The target is the HicA family addiction module toxin from the Terrabacteria group.

Target sequence: MKYKTLVARVRKAAKAKDVPFEMRRQKGSHQVWTCGATPVTIPKHKEINEITAESICKALETELGEKWWR

Starting nanobody, numbered sequentially along the chain: QVQLVESGGGLVQPGGSLRLSCAASGFKYDKTLDTWVRQAPGKGPEWIATIVYSGDLLYDDSTKGRFTISRDNAKNTLYLQMTSLKPEDTALYYCAKMVIEPLPGDPRYGYYRGPGTQVTVSS

All structures and outcomes described here are predicted by a model, and none has been measured.

The first mutant, S54D in CDR2, is predicted to improve binding. Ser54 has no stable contact with the target, whereas Asp54 forms salt bridges with target Arg25 and Lys27. A carboxylate complements these neighbouring positive charges in a way a neutral hydroxyl cannot, which probably explains the gain. S54D becomes part of the parent sequence.

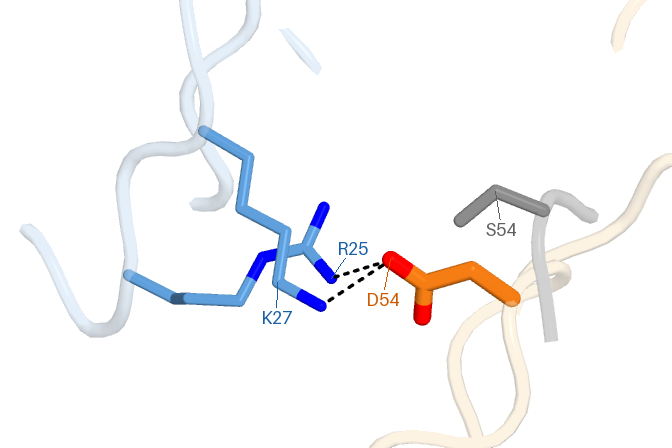
S54D with target Arg25 and Lys27, showing the old side chain in gray, the new one in orange and target residues in blue. The close-ups each come from a single predicted structure, whose polar contacts are dashed; the description keeps to bonds found in a majority of the models.

With L33T in CDR1, predicted binding is reduced. Leu33 lies against target Pro39 and Val40, and the shorter, more polar threonine reaches only Pro39. Elsewhere, binder Met98 gains contact with Pro39 and binder Pro45 loses target Ala37. Poorer coverage of this hydrophobic stretch of strand is the likely cost, and Leu33 stays.

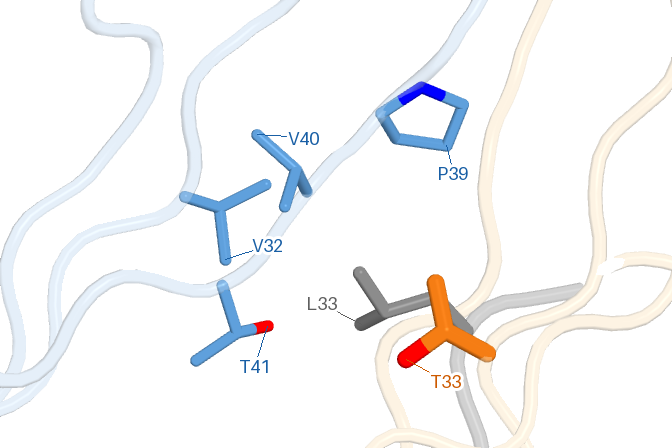
L33T beside target Val32, Pro39, Val40 and Thr41.

D56T in CDR2 leaves predicted binding essentially unchanged. Asp56 rests against target Arg25 and pairs with the charges of both Arg25 and Lys27. Threonine gives up the salt bridges but keeps the packing and hydrogen-bonds to Arg25. With binder Asp54 already serving this basic patch, a neutral polar residue appears sufficient here. The edit is not carried forward.

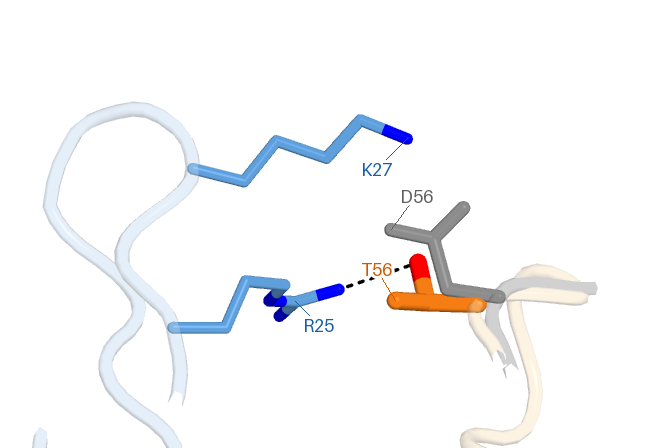
D56T with target Arg25 and Lys27.

R108T in CDR3 also makes no appreciable difference to predicted binding. Arg108 only grazes target Ile51 and Ser55, while threonine settles against Ile51. The long, charged side chain seems to contribute little at this helix, and the small new contact brings no evident benefit. The parent sequence keeps Arg108.

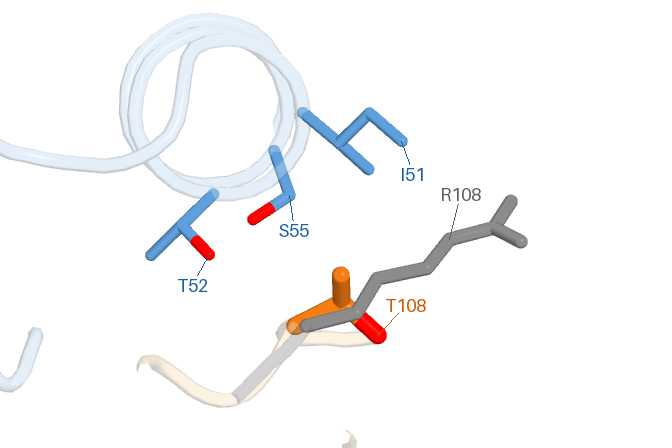
R108T near target Ile51, Thr52 and Ser55.

The L33F mutant is about as likely to bind as the parent sequence, by the model. Phenylalanine retains leucine's contacts with target Pro39 and Val40 and extends to Val32. However, binder Thr35, Pro45 and Tyr111 lose their respective contacts with target Pro39, Ala37 and Thr38. The larger hydrophobic group seems acceptable, with its extra reach perhaps offset by those losses. It is not adopted.

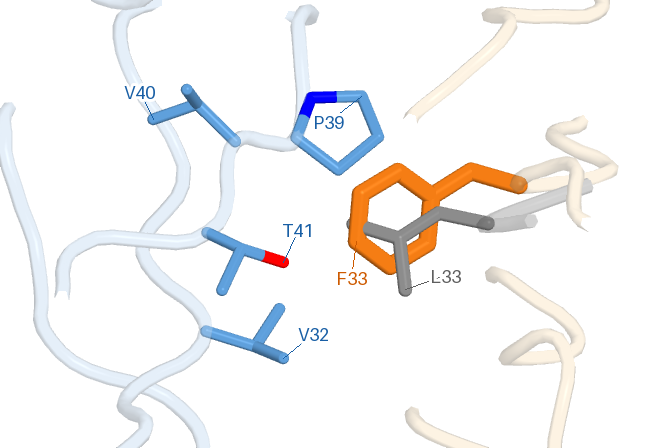
L33F beside target Val32, Pro39, Val40 and Thr41.

D54I is predicted to impair binding. The salt bridges from Asp54 to target Arg25 and Lys27 disappear, leaving an isoleucine that merely brushes Arg25. New packing of binder Ile100 on target Thr41, and of binder Tyr109 on target Lys58, does not make up the difference. This supports charge pairing as the value of Asp54, which is retained.

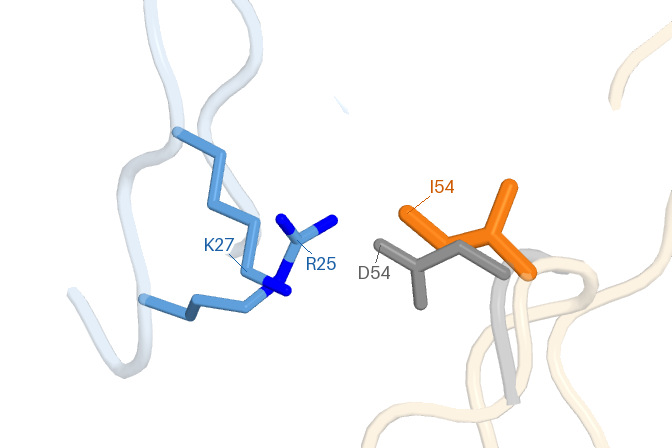
D54I with target Arg25 and Lys27.

With P107Q in CDR3, the modelled interface improves. Pro107 makes a backbone hydrogen bond to target Thr52, whereas glutamine only skims Thr52 and Ser55. The gains lie with its neighbours: binder Asp106 now hydrogen-bonds to the backbone and side chain of target Thr52, and binder Tyr109 meets target Val40, although binder Pro45 loses target Ala37. Removing proline's backbone constraint may let the loop sit better along the helix. P107Q joins S54D in the parent sequence.

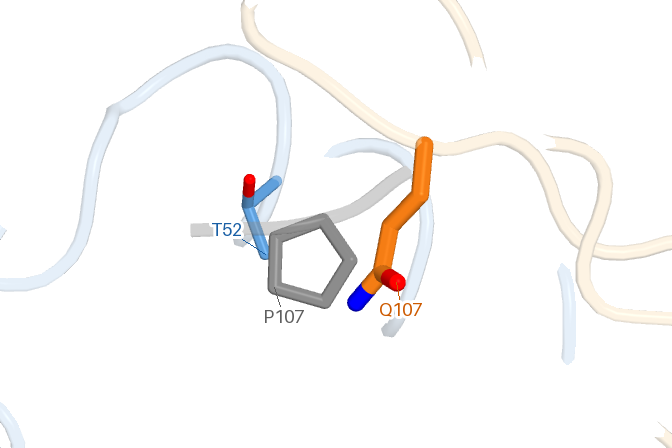
P107Q next to target Thr52.

L33T, applied to this updated parent sequence, greatly reduces predicted binding. Leu33 here spans target Pro39, Val40 and Thr41, and threonine holds none of them steadily. CDR3 suffers too: binder Asp106 loses its packing on target Ile51 and its bond to the backbone of target Thr52, while binder Tyr109 leaves Val40. Hydrophobic packing at position 33 may therefore help seat the loop as well. The edit is dropped.

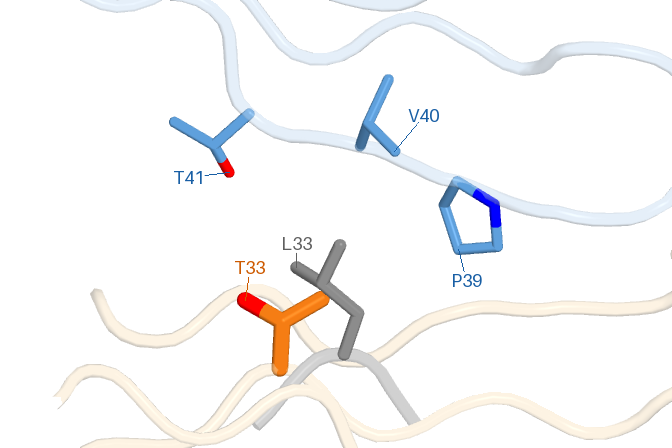
L33T with target Pro39, Val40 and Thr41.

V52S in CDR2 makes the nanobody much less likely to bind, by the model. Binder Val52 nestles against target Arg25 and Val32, while serine makes no lasting contact. Since no other contacts change, the penalty probably comes from losing a compact nonpolar group that can fit against a valine and the aliphatic stem of an arginine. Val52 stays.

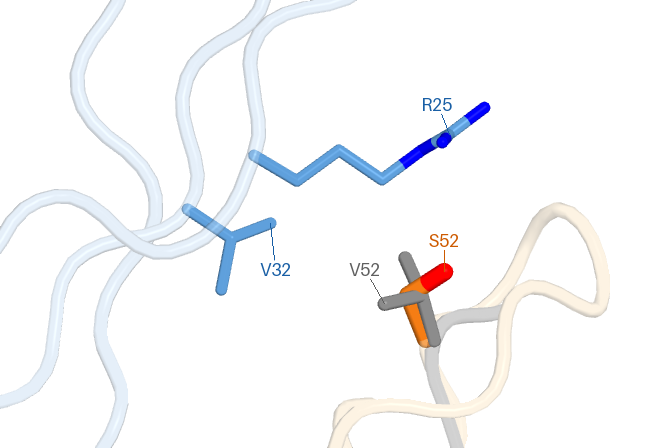
V52S beside target Arg25 and Val32.

With D54L, the modelled interface deteriorates sharply. Leucine finds no stable partner in place of the aspartate's salt bridges to target Arg25 and Lys27, and binder Asp106 also loses target Ile51. As with isoleucine, a hydrocarbon side chain appears to be a poor substitute for a negative charge facing this patch. The parent sequence keeps Asp54.

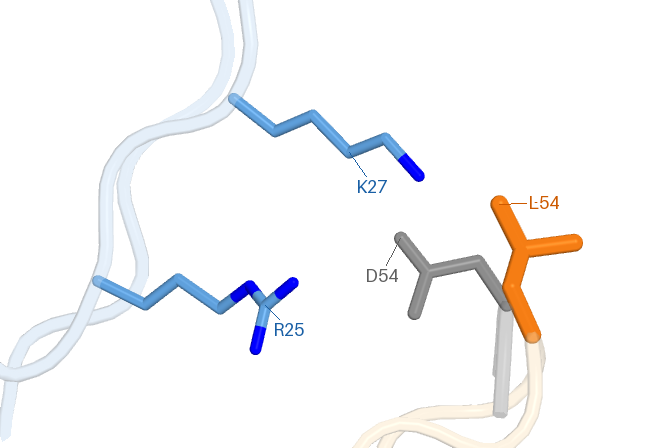
D54L with target Arg25 and Lys27.

V52I reduces predicted binding. Isoleucine contacts target Arg25 and Val32 just as valine does, but binder Asp56 no longer packs against Arg25, while binder Pro45 regains target Ala37. The extra carbon may crowd the arrangement around Arg25. Together with the serine result, this suggests that size matters here as well as nonpolar character, and Val52 is retained.

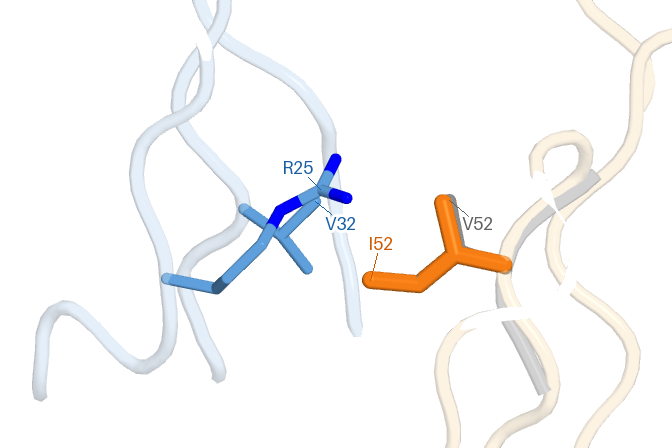
V52I beside target Arg25 and Val32.

L33Y is predicted to impair binding severely. Tyrosine still lies on target Pro39 and Val40, and it replaces leucine's packing on target Thr41 with hydrogen bonds to that residue's backbone and side chain. Meanwhile, binder Val52 loses target Val32 and binder Asp106 loses its hydrogen bonds to target Thr52. Phenylalanine is tolerated, albeit in an earlier parent sequence, so accommodating the hydroxyl may be more of a problem than the ring itself. Leu33 stays.

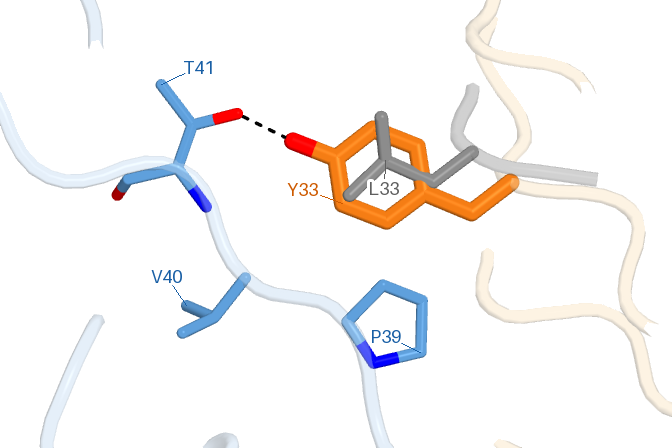
L33Y with target Pro39, Val40 and Thr41.

With Q107H, predicted binding is about the same. Gln107 has only glancing contact with target Thr52 and Ser55, and histidine has a similarly faint one with Thr52. This fits the idea that the benefit of P107Q comes from removing proline more than from any particular glutamine interaction. The parent sequence continues with Gln107.

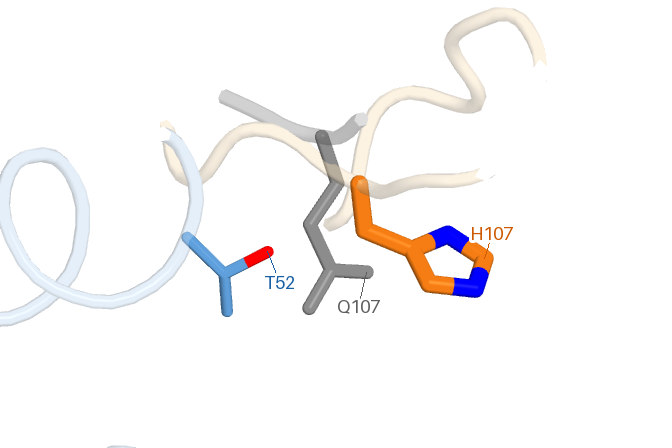
Q107H next to target Thr52.

The Y53H mutant, in CDR2, is less likely to bind, by the model. Tyr53 only just reaches target Thr41, and histidine has no persistent contact. Further away, binder Asp106 loses target Ile51 and its bond to the backbone of target Thr52, and binder Tyr109 loses a hydrogen bond to Thr41. Tyr53 may thus support CDR3 indirectly despite its marginal contact with the target. The edit is not kept.

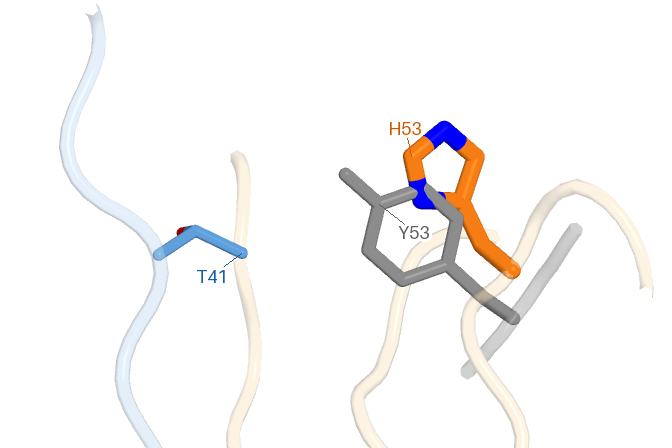
Y53H near target Thr41.

T50S in CDR2 causes a large drop in predicted binding. Thr50 sits against target Pro39, which serine, lacking the methyl group, hardly reaches. Binder Leu33, Val37 and Val52 lose target Thr41, Ala37 and Val32 respectively, while binder Pro45, Trp47 and Met98 pick up target Ala37, Pro39 and Val40. Such a broad exchange suggests that the methyl helps set how the nanobody rests on the strands. Thr50 is retained.

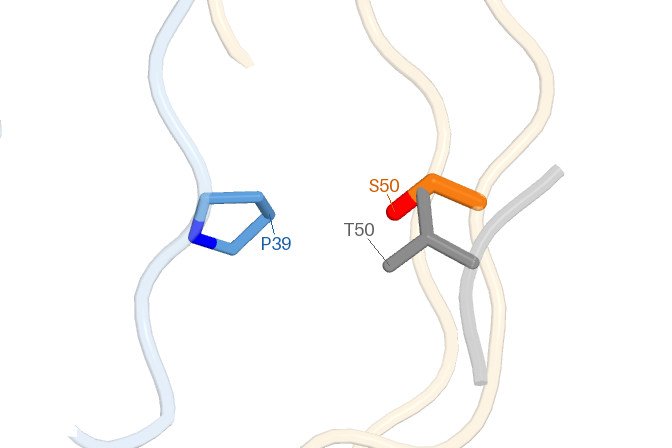
T50S beside target Pro39.

With D106A in CDR3, predicted binding is improved. Asp106 touches target Ile51 and hydrogen-bonds to target Thr52. Alanine gives up those bonds but packs against both Ile51 and target Asn49, and the backbone of binder Gly105 gains a hydrogen bond to Asn49. A small, uncharged side chain may fit the start of this helix better and avoid the cost of stripping water from a carboxylate. D106A enters the parent sequence.

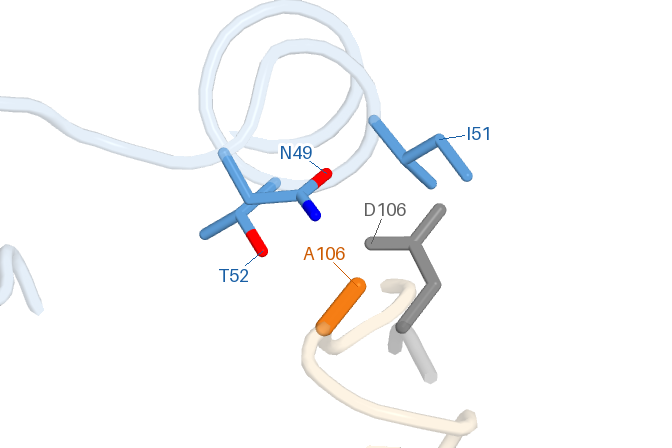
D106A with target Asn49, Ile51 and Thr52.

L33Y, now in the parent sequence carrying Ala106, again makes the modelled interface deteriorate strongly. Compared with leucine, tyrosine keeps target Pro39 and Thr41, exchanges Val40 for Val32 and adds a hydrogen bond to Thr41. Binder Val52 once more loses Val32, and binder Tyr109 loses a hydrogen bond to Thr41. Tyr33 appears to win its contacts at the expense of other binder residues, so Leu33 remains.

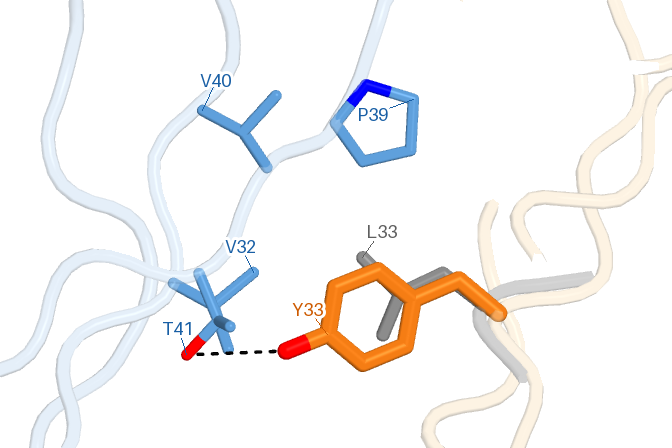
L33Y beside target Val32, Pro39, Val40 and Thr41.

T35L in CDR1 has little effect on predicted binding. Threonine and leucine both rest on target Pro39, and the only other change is that binder Tyr111 loses target Thr38. The position seems to accept a larger nonpolar side chain without profiting from it. The parent sequence keeps Thr35.

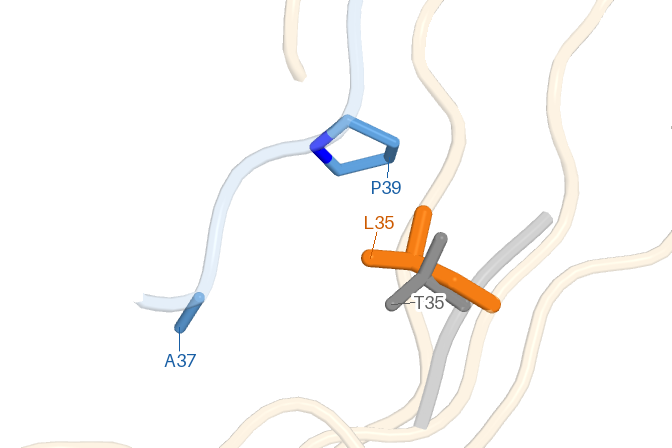
T35L with target Ala37 and Pro39.

G105T in CDR3 leaves predicted binding effectively unchanged. Both residues hydrogen-bond to target Asn49 through the binder's backbone, an interaction that requires no particular side chain. Glycine's flexibility appears dispensable here, but threonine adds no contact and is not carried forward.

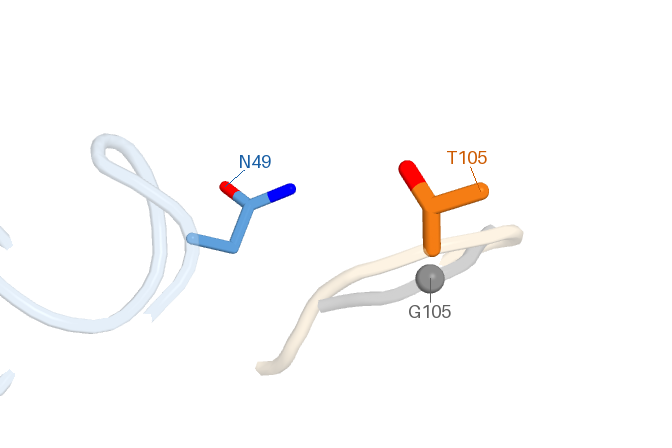
G105T next to target Asn49.

The best design of the series is S54D+P107Q+D106A. Its predicted binding is greatly improved over the starting nanobody, and its interface is modelled with confidence.

Final sequence: QVQLVESGGGLVQPGGSLRLSCAASGFKYDKTLDTWVRQAPGKGPEWIATIVYDGDLLYDDSTKGRFTISRDNAKNTLYLQMTSLKPEDTALYYCAKMVIEPLPGAQRYGYYRGPGTQVTVSS

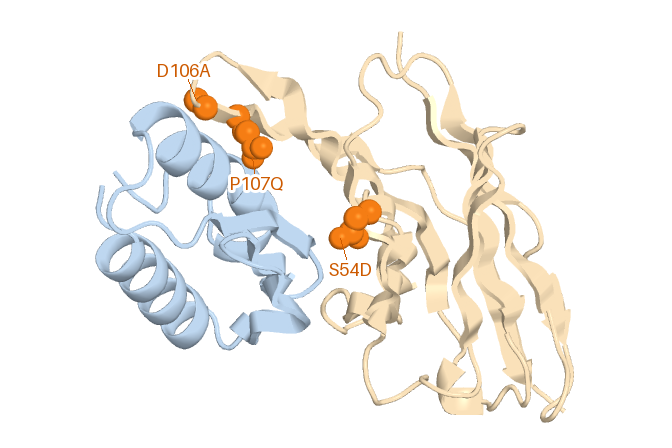
The whole final complex, with the target in pale blue, the binder in pale orange and the side chains of S54D+P107Q+D106A as orange spheres.

The predictions favor a binder that meets the target's basic strand residues with acidic side chains. Binder Asp54 and Asp56 pair with target Arg25 and Lys27, and binder Asp60 pairs with target Arg24. Position 54 does best with the charge, as serine, isoleucine and leucine all fare worse, whereas position 56 accepts threonine when Asp54 is present.

Over target Val32 and Pro39 to Thr41, the model favors closely fitted nonpolar packing from binder Leu33, Thr50 and Val52. Threonine or tyrosine at 33, serine at 50, and serine or isoleucine at 52 are best avoided, as is histidine in place of Tyr53. Phenylalanine at 33 and leucine at 35 are tolerated without benefit. Binder Val37, Pro45, Trp47, Leu58, Met98 and Tyr111 extend the packed surface, although no mutant tests them.

Along target Asn49 and the following helix, the predictions favor a CDR3 with a small, uncharged residue at 106 and glutamine or histidine in place of proline at 107. In the final model, binder Gly105 and Gln107 bond through their backbones to target Asn49 and Thr52, while the unedited Tyr109 links target Thr41 on the strand to Ser55 and Ile56 on the helix. Added hydrogen bonds alone are a poor guide for this target: the favored binder combines acidic partners for the basic patch, snug packing on the strands and a CDR3 free to settle against the helix.